# Substitutions in a nanobody against a DUF469 protein

The target is a DUF469 domain-containing protein from Gammaproteobacteria.

Target sequence: MSKPKSRRLQKKLYLGEFTEYGFMLSCSLGLESDQDFSKLLDQFISLIESRDLVMAGGGDKTQFEAFIWSAHRYGSATQEDIAVITAWFKALPSVDQLKVSELVDANYGVSF

Starting nanobody, numbered sequentially rather than by an antibody scheme: EVQVVESGGGLVQPGGSLRLSCAASGFTPDEYIFAIGWYRQAPGNQHERVAIIFRFGTTYYPDSVKGRFTISRDNAKNTGYLQMNSLKSEDTAVYYCATGTMSDDAEISGYWGQGTQVTVSS

Modelled complex:
């Protein structure tokens, strides 16, 4: 059985209490134009920035996906972040089939 | 069963180039690959992500390889590629492909290949 890593090593490696959590979302969109998608994306980016989050992803007028995590080193997205962002998308009439993951390790989670 | 298989590793001289391929198969119909990443590990070191590409083409690279490595993907073939140019001795490592998938139930899964050796030596 291996010995636990020291706190300094855990911090360097983003493990234990230094784990950074994020989440994934995806949906279908029923937008009529690429301009409508760009406007939606700008509004979403404003929401993300207002919560000190960052995202990676993209889409078009028919679909959107993003992985979302904290802008702060050693910070994490939270269940409240998931709730706020889920509600934001659900309020949009053009959004369908919204899927939002649980919190996952942003560094060593299943593929990041 | 999901399989991820890397290929294209080998021995090259400094300044040379290699192109790695990552073939992924065996996903269920309710899964899709939202990201493909390339990671490397030299002896005694942690895994280092050297490239990642999302389904719609957004990419990220660390400063150590930026400008030298280019990741791409063919979504129809579930295949990713890493073009490595201007290779240096410090690029010597085992390179792993990893895929991130999301299911209809919003479950995230990761699948890793066995790795391919890249050696940069004069």

Every structure and every effect on binding here is computed, not measured.

## Phe34Tyr and Tyr60Phe

The binder's Phe34, in CDR1, rests against target Met24, while its framework Tyr60 only grazes target Met55 and Ala56. What happens if the first gains a hydroxyl and the second loses one?

Prediction: The pair is expected to enhance affinity greatly, and this variant becomes the running best. Tyr34 keeps the Met24 contact, Phe60 settles against target Ala56 and Trp69, and binder His47 now meets target Phe112. A less polar ring may suit the Trp69 patch, but neither substitution can be credited alone.

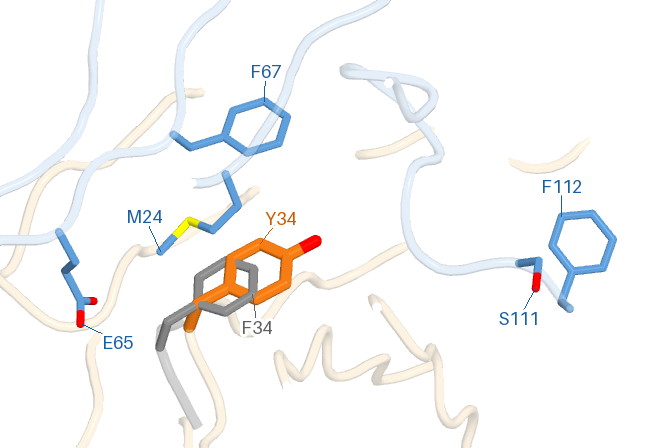
Phe34Tyr, with the old side chain gray, the new one orange, and target residues including Met24, Glu65 and Phe67 blue. Here and below, any dashes link polar atoms that lie close in one sampled model; a bond that most other predictions lack is treated as absent in the text.

## Phe56Ser and Ala106Tyr

In CDR2, Phe56 covers target Gly57, Gly58, Gly59 and Glu65. In CDR3, Ala106 touches target Lys99 and Val100. How does the binder fare with serine at 56 and tyrosine at 106?

Prediction: This variant is predicted to diminish binding sharply, and no reliable complex emerges. Serine may leave the glycines uncovered, tyrosine may crowd its site, or both.

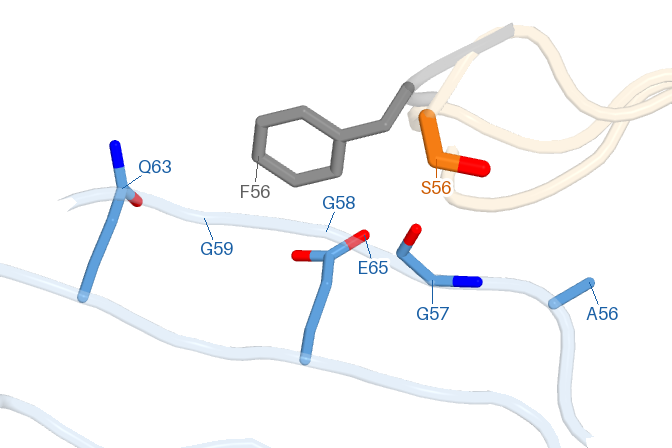
Phe56Ser, overlaid on the earlier pose, near target Gly57 to Gly59 and Glu65.

## Thr58Gln

Thr58 of CDR2 touches Ala56 on a target strand. What does a longer polar side chain, glutamine, do here?

Prediction: Glutamine is predicted to boost binding and is carried forward. It retains the Ala56 contact and adds a hydrogen bond to the backbone of target Gly57. Its extra length probably brings the amide within reach of backbone that glycine leaves accessible.

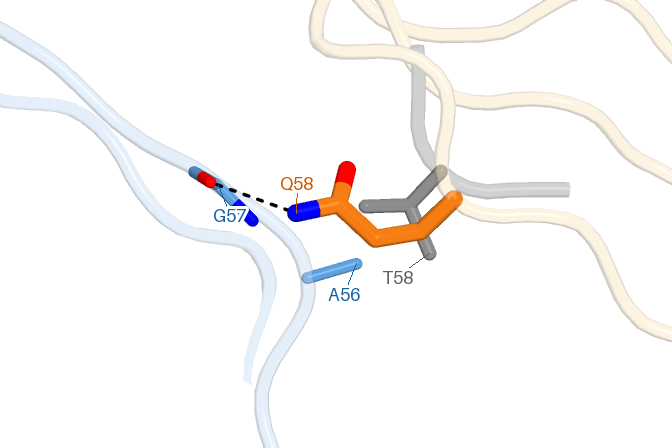
Thr58Gln beside target Ala56 and Gly57.

## Phe56Glu and Phe60Tyr

Binder Phe56 lies over the target's glycine stretch and Glu65, and binder Phe60 leans on target Trp69. Suppose the first becomes glutamate and the second returns to tyrosine: what follows?

Prediction: Together they are expected to reduce affinity greatly, leaving the binder's placement uncertain. Repulsion between the new carboxylate and Glu65 is plausible, though the restored hydroxyl may contribute.

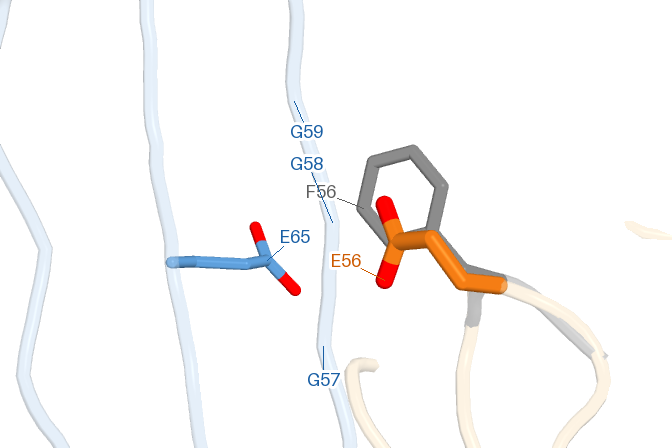
Phe56Glu, superimposed on the earlier pose, with target Gly57 to Gly59 and Glu65.

## Ile108Ala

Ile108 of CDR3 sits among target Met24, Ser101 and Val104. What comes of trimming it to alanine?

Prediction: The trim is predicted to diminish binding severely. There is no dependable structure to inspect, but a lone methyl group probably cannot bridge the nonpolar side chains of Met24 and Val104.

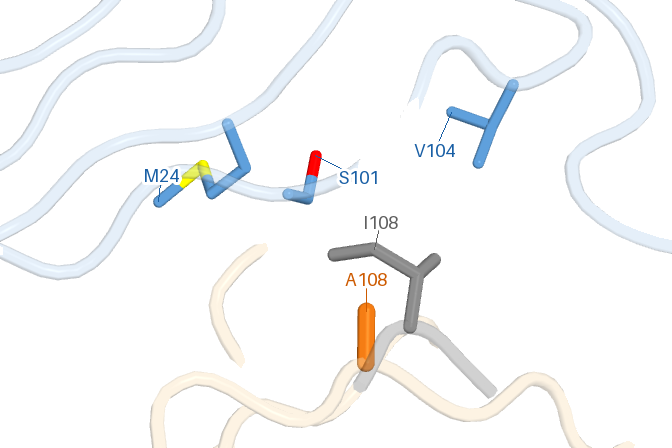
Ile108Ala, placed on the earlier pose, among target Met24, Ser101 and Val104.

## Gln58Tyr

The binder's Gln58 touches target Ala56 and hydrogen-bonds to the Gly57 backbone. How does tyrosine, which can also form hydrogen bonds, compare?

Prediction: Tyrosine is expected to reduce affinity substantially, with no trustworthy binding arrangement. Its rigid ring may be unable to put a polar group where the flexible glutamine does.

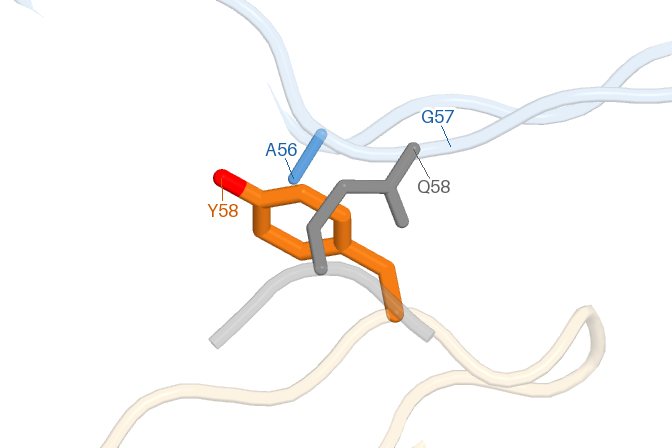
Gln58Tyr next to target Ala56 and Gly57.

## Tyr34Thr and Phe56Ile

In the running best, Tyr34 contacts target Met24 and Phe67, while Phe56 spans the target's glycines and Glu65. What if both rings give way to branched side chains, threonine and isoleucine?

Prediction: The exchange is predicted to diminish binding strongly, and the complex is poorly defined. Lost aromatic surface is a likely cause, although the two effects cannot be separated.

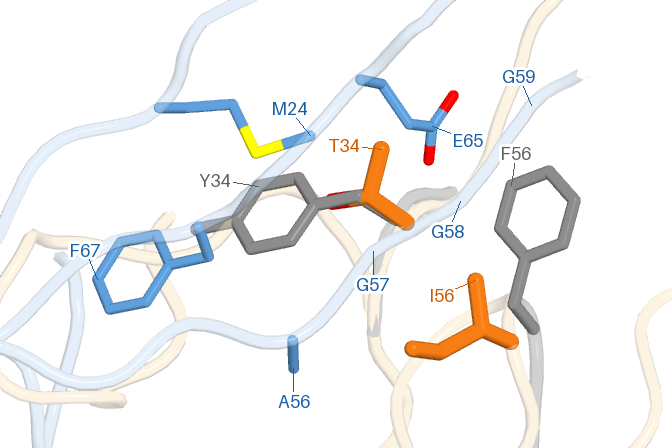
Tyr34Thr and Phe56Ile on the earlier pose, with target Met24, Gly57 to Gly59, Glu65 and Phe67.

## Tyr32Phe and Ser109Leu

Tyr32 of CDR1 touches target Met24 and Glu65, hydrogen-bonding to the latter. Ser109 of CDR3 just brushes target Val110. What is the effect of making both nonpolar?

Prediction: These substitutions are expected to reduce affinity by a wide margin and yield no reliable pose. Phenylalanine lacks the hydroxyl to bond with Glu65, which may matter, but leucine's added bulk could also be responsible.

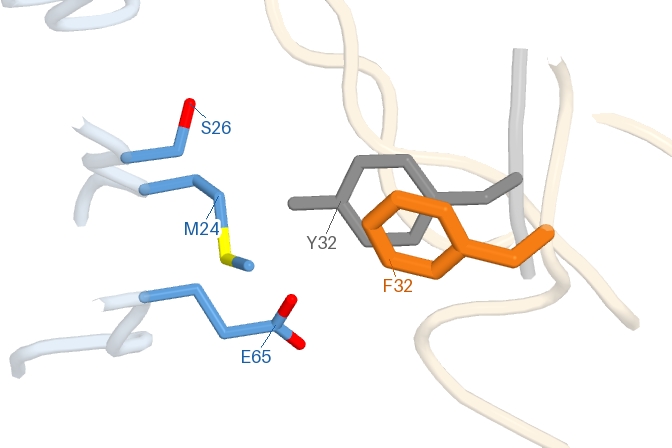
Tyr32Phe, overlaid on the earlier pose, near target Met24, Ser26 and Glu65.

## Gln58Trp

Binder Gln58 still meets target Ala56 and the Gly57 backbone. Where does tryptophan, with its broad ring and NH donor, take the design?

Prediction: It is predicted to diminish binding greatly, and the docking becomes uncertain. Taken with tyrosine, this suggests that the site prefers a slender, flexible polar group to aromatic bulk.

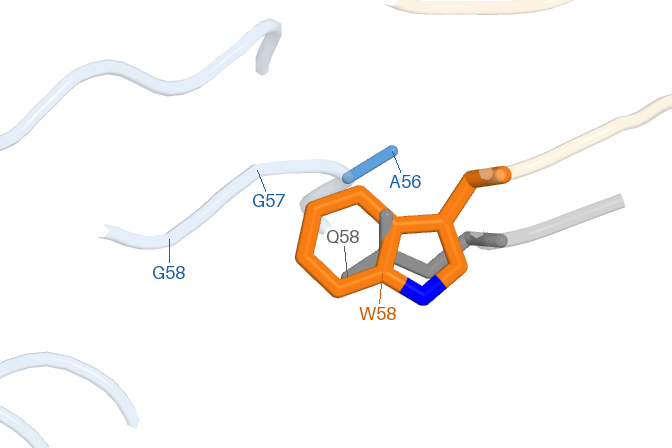
Gln58Trp alongside target Ala56, Gly57 and Gly58.

## Ala106Asn

The binder's Ala106 nestles against target Lys99 and Val100. What does asparagine, somewhat larger and polar, change?

Prediction: Asparagine is expected to reduce affinity sharply, with no convincing complex. Space may be tight against this target strand, or the amide may shed water without finding a partner.

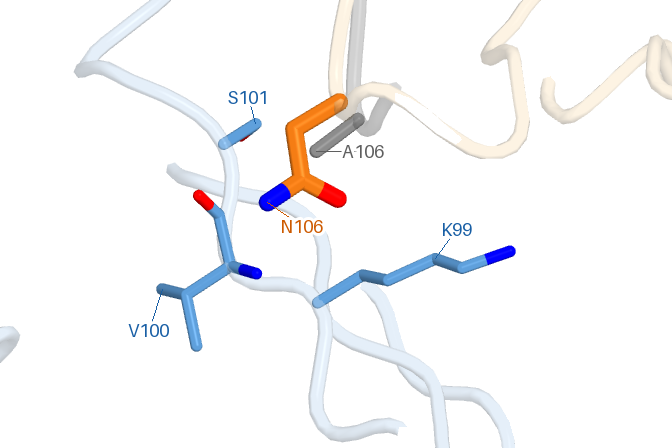
Ala106Asn with target Lys99, Val100 and Ser101.

## Arg55His and Asp104Gly

Arg55 of CDR2 forms a salt bridge with target Glu65, as Asp104 of CDR3 does with target Lys99. How do histidine and glycine perform in their places?

Prediction: This pair is predicted to diminish binding heavily. His55 touches Glu65 and hydrogen-bonds to it, but Gly104 scarcely reaches Lys99, and binder His47 loses a backbone hydrogen bond with target Tyr108. The missing salt bridges probably matter, in unknown proportions.

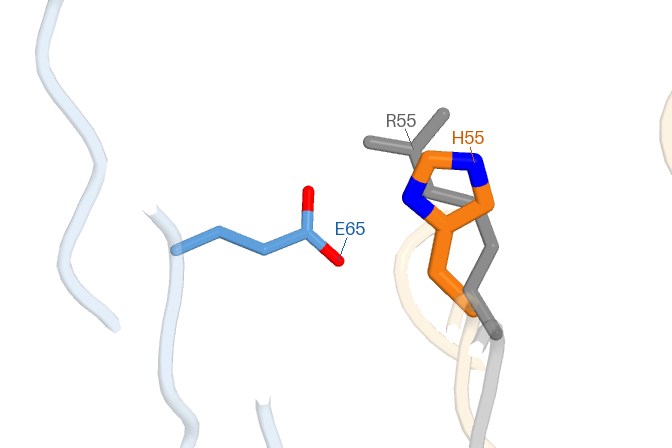
Arg55His facing target Glu65.

## Ile108Gly

Binder Ile108 contacts target Met24, Ser101 and Val104. What results when glycine removes the side chain and frees the backbone?

Prediction: Glycine is expected to reduce affinity drastically, and the binder finds no clear position. As with alanine, the likely cost is an uncovered nonpolar patch, perhaps compounded by a looser loop.

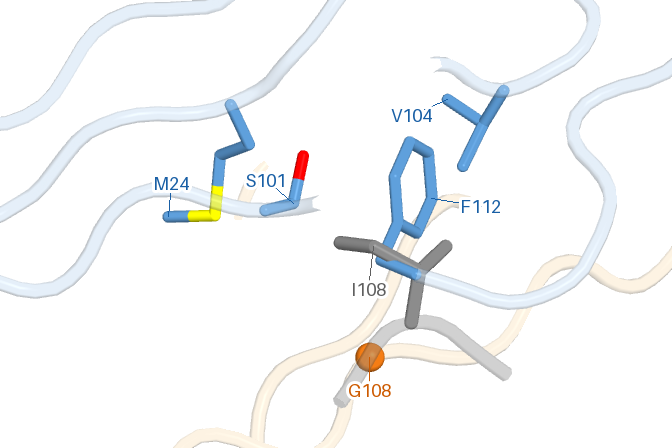
Ile108Gly amid target Met24, Ser101, Val104 and Phe112.

## Phe56Leu

The ring of binder Phe56 extends across target Gly57 to Gly59 and Glu65. What happens with leucine, hydrophobic but not aromatic, as the only substitution?

Prediction: Leucine is predicted to diminish binding greatly. Of those contacts it keeps only Gly58. Glycines expose flat backbone, which a ring probably covers better than a branched chain can.

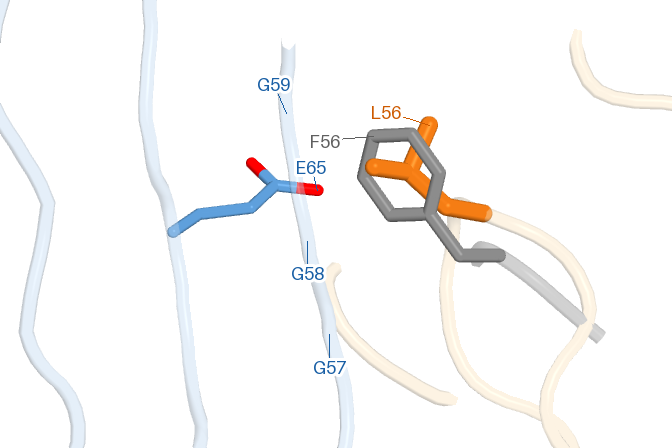
Phe56Leu over target Gly57 to Gly59 and Glu65.

## Ile108Glu

Among the target neighbors of binder Ile108, Ser101 is polar, while Met24 and Val104 are not. How does this mixed site receive glutamate?

Prediction: The substitution is expected to reduce affinity severely, without a dependable pose. Burying a charge is probably costly, and, like alanine and glycine, glutamate lacks isoleucine's hydrophobic bulk.

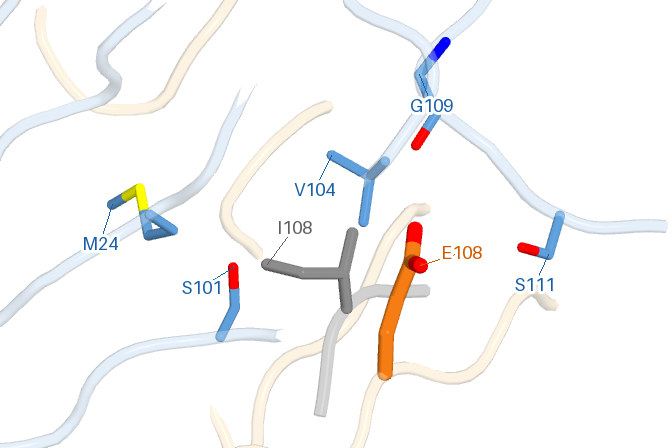
Ile108Glu near target Met24, Ser101 and Val104.

## Ala106Thr

Alanine at binder position 106 touches target Lys99 and Val100. What about threonine, which adds a methyl and a hydroxyl?

Prediction: Threonine is predicted to diminish binding steeply, and no well-defined complex results. Along with asparagine, and less directly tyrosine, it suggests that there is room only for a very small residue.

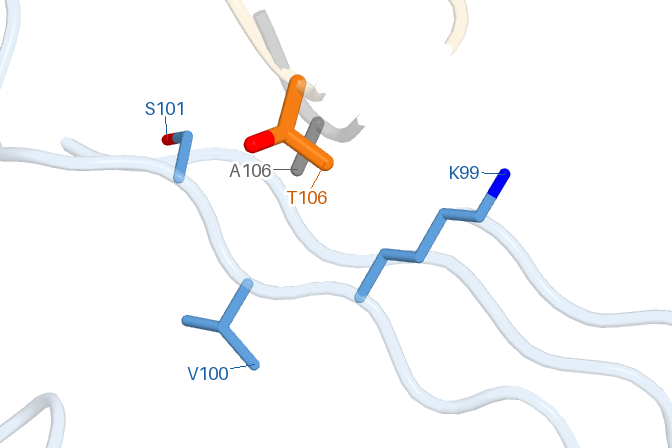
Ala106Thr beside target Lys99, Val100 and Ser101.

## Phe56His

Binder Phe56 meets both the target's glycine stretch and its Glu65. What does histidine, a smaller and polar ring, make of this surface?

Prediction: Histidine is expected to reduce affinity greatly. It touches Gly57, Gly58 and Glu65 and even hydrogen-bonds to Glu65, losing only Gly59. These contacts do not readily explain so large an effect, though the site may need a ring that is hydrophobic as well as flat.

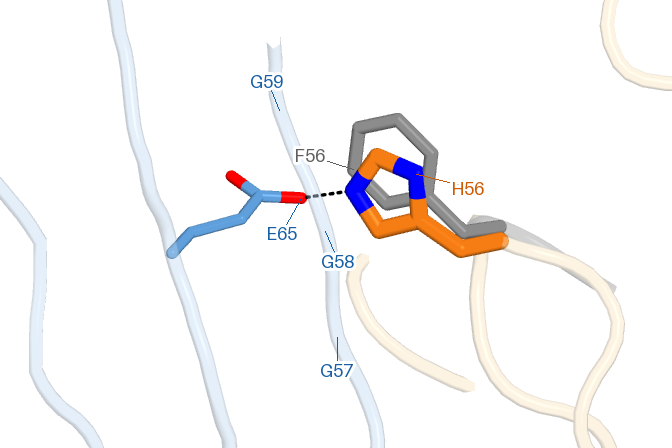
Phe56His with target Gly57 to Gly59 and Glu65.

## Met102Trp

Met102 of CDR3 lies against target Met24, Leu25 and Lys99. What happens when this flexible chain becomes a large, rigid tryptophan?

Prediction: Tryptophan is predicted to boost binding and joins the running best. It keeps those contacts, adds target Ser26, Val100 and Ser101, and hydrogen-bonds to Ser26. Elsewhere, binder Ala98 gains contact with target Phe112, while binder Tyr32 parts from Met24. The indole probably helps by covering more of both target strands while offering a polar anchor.

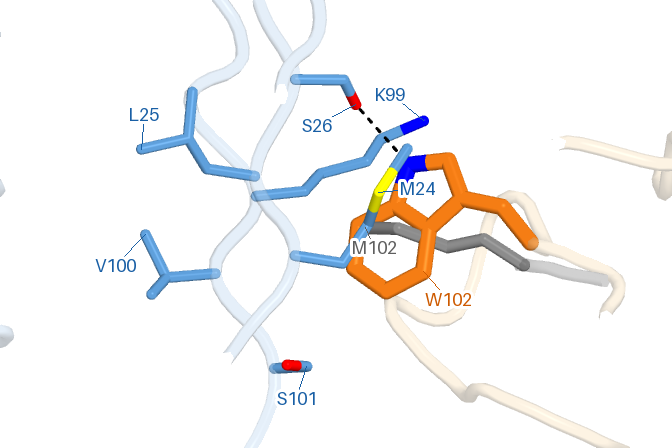
Met102Trp against target Met24 to Ser26 and Lys99 to Ser101.

## Phe54Leu

Phe54 of CDR2 rests on target Ala56 and Phe67. How does leucine serve on this nonpolar patch?

Prediction: Leucine is expected to reduce affinity sharply, leaving the binding geometry unresolved. Hydrophobicity alone seems insufficient, perhaps because the site rewards the ring's reach or its aromatic contact with Phe67.

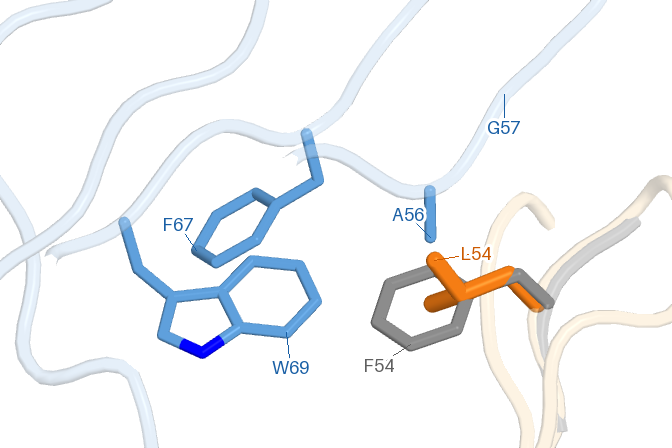
Phe54Leu, superimposed on the earlier pose, near target Ala56, Phe67 and Trp69.

## What this target wants from a binder

The best design overall carries Phe34Tyr, Thr58Gln, Tyr60Phe and Met102Trp, which together are expected to enhance affinity greatly over the start.

Final sequence: EVQVVESGGGLVQPGGSLRLSCAASGFTPDEYIYAIGWYRQAPGNQHERVAIIFRFGQTFYPDSVKGRFTISRDNAKNTGYLQMNSLKSEDTAVYYCATGTWSDDAEISGYWGQGTQVTVSS

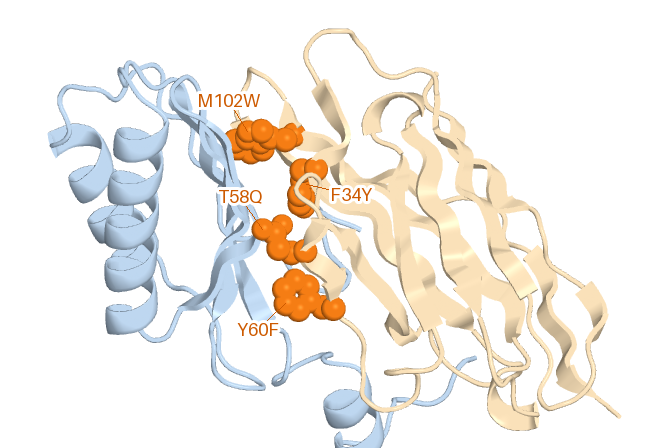
The whole final complex, with the target pale blue, the binder pale orange and the substituted side chains as orange spheres.

The predictions favor a binder that covers the target's strands with aromatic rings: Phe56 on the glycine stretch, Phe54 on Ala56 and Phe67, and Trp102 between the Met24 and Lys99 strands. Binder Tyr34 and Phe60, facing target Met24 and Trp69, are supported only as a pair. Other binder positions call for a particular shape: hydrophobic bulk at 108, a small alanine at 106, and a flexible glutamine at 58 that reaches the target backbone.

They also favor keeping binder Tyr32 and Arg55 against target Glu65, and binder Asp104 against target Lys99, though this evidence comes from double substitutions. The binder's framework contributes too, with Tyr39, His47, Arg49 and Trp112 hydrogen-bonding to the target's C-terminal loop, but no variant tests those residues.

The modelled changes to avoid in the binder are replacing phenylalanine at 54 or 56, shrinking or charging 108, enlarging 106, putting a bulky ring at 58, and giving up both salt bridges.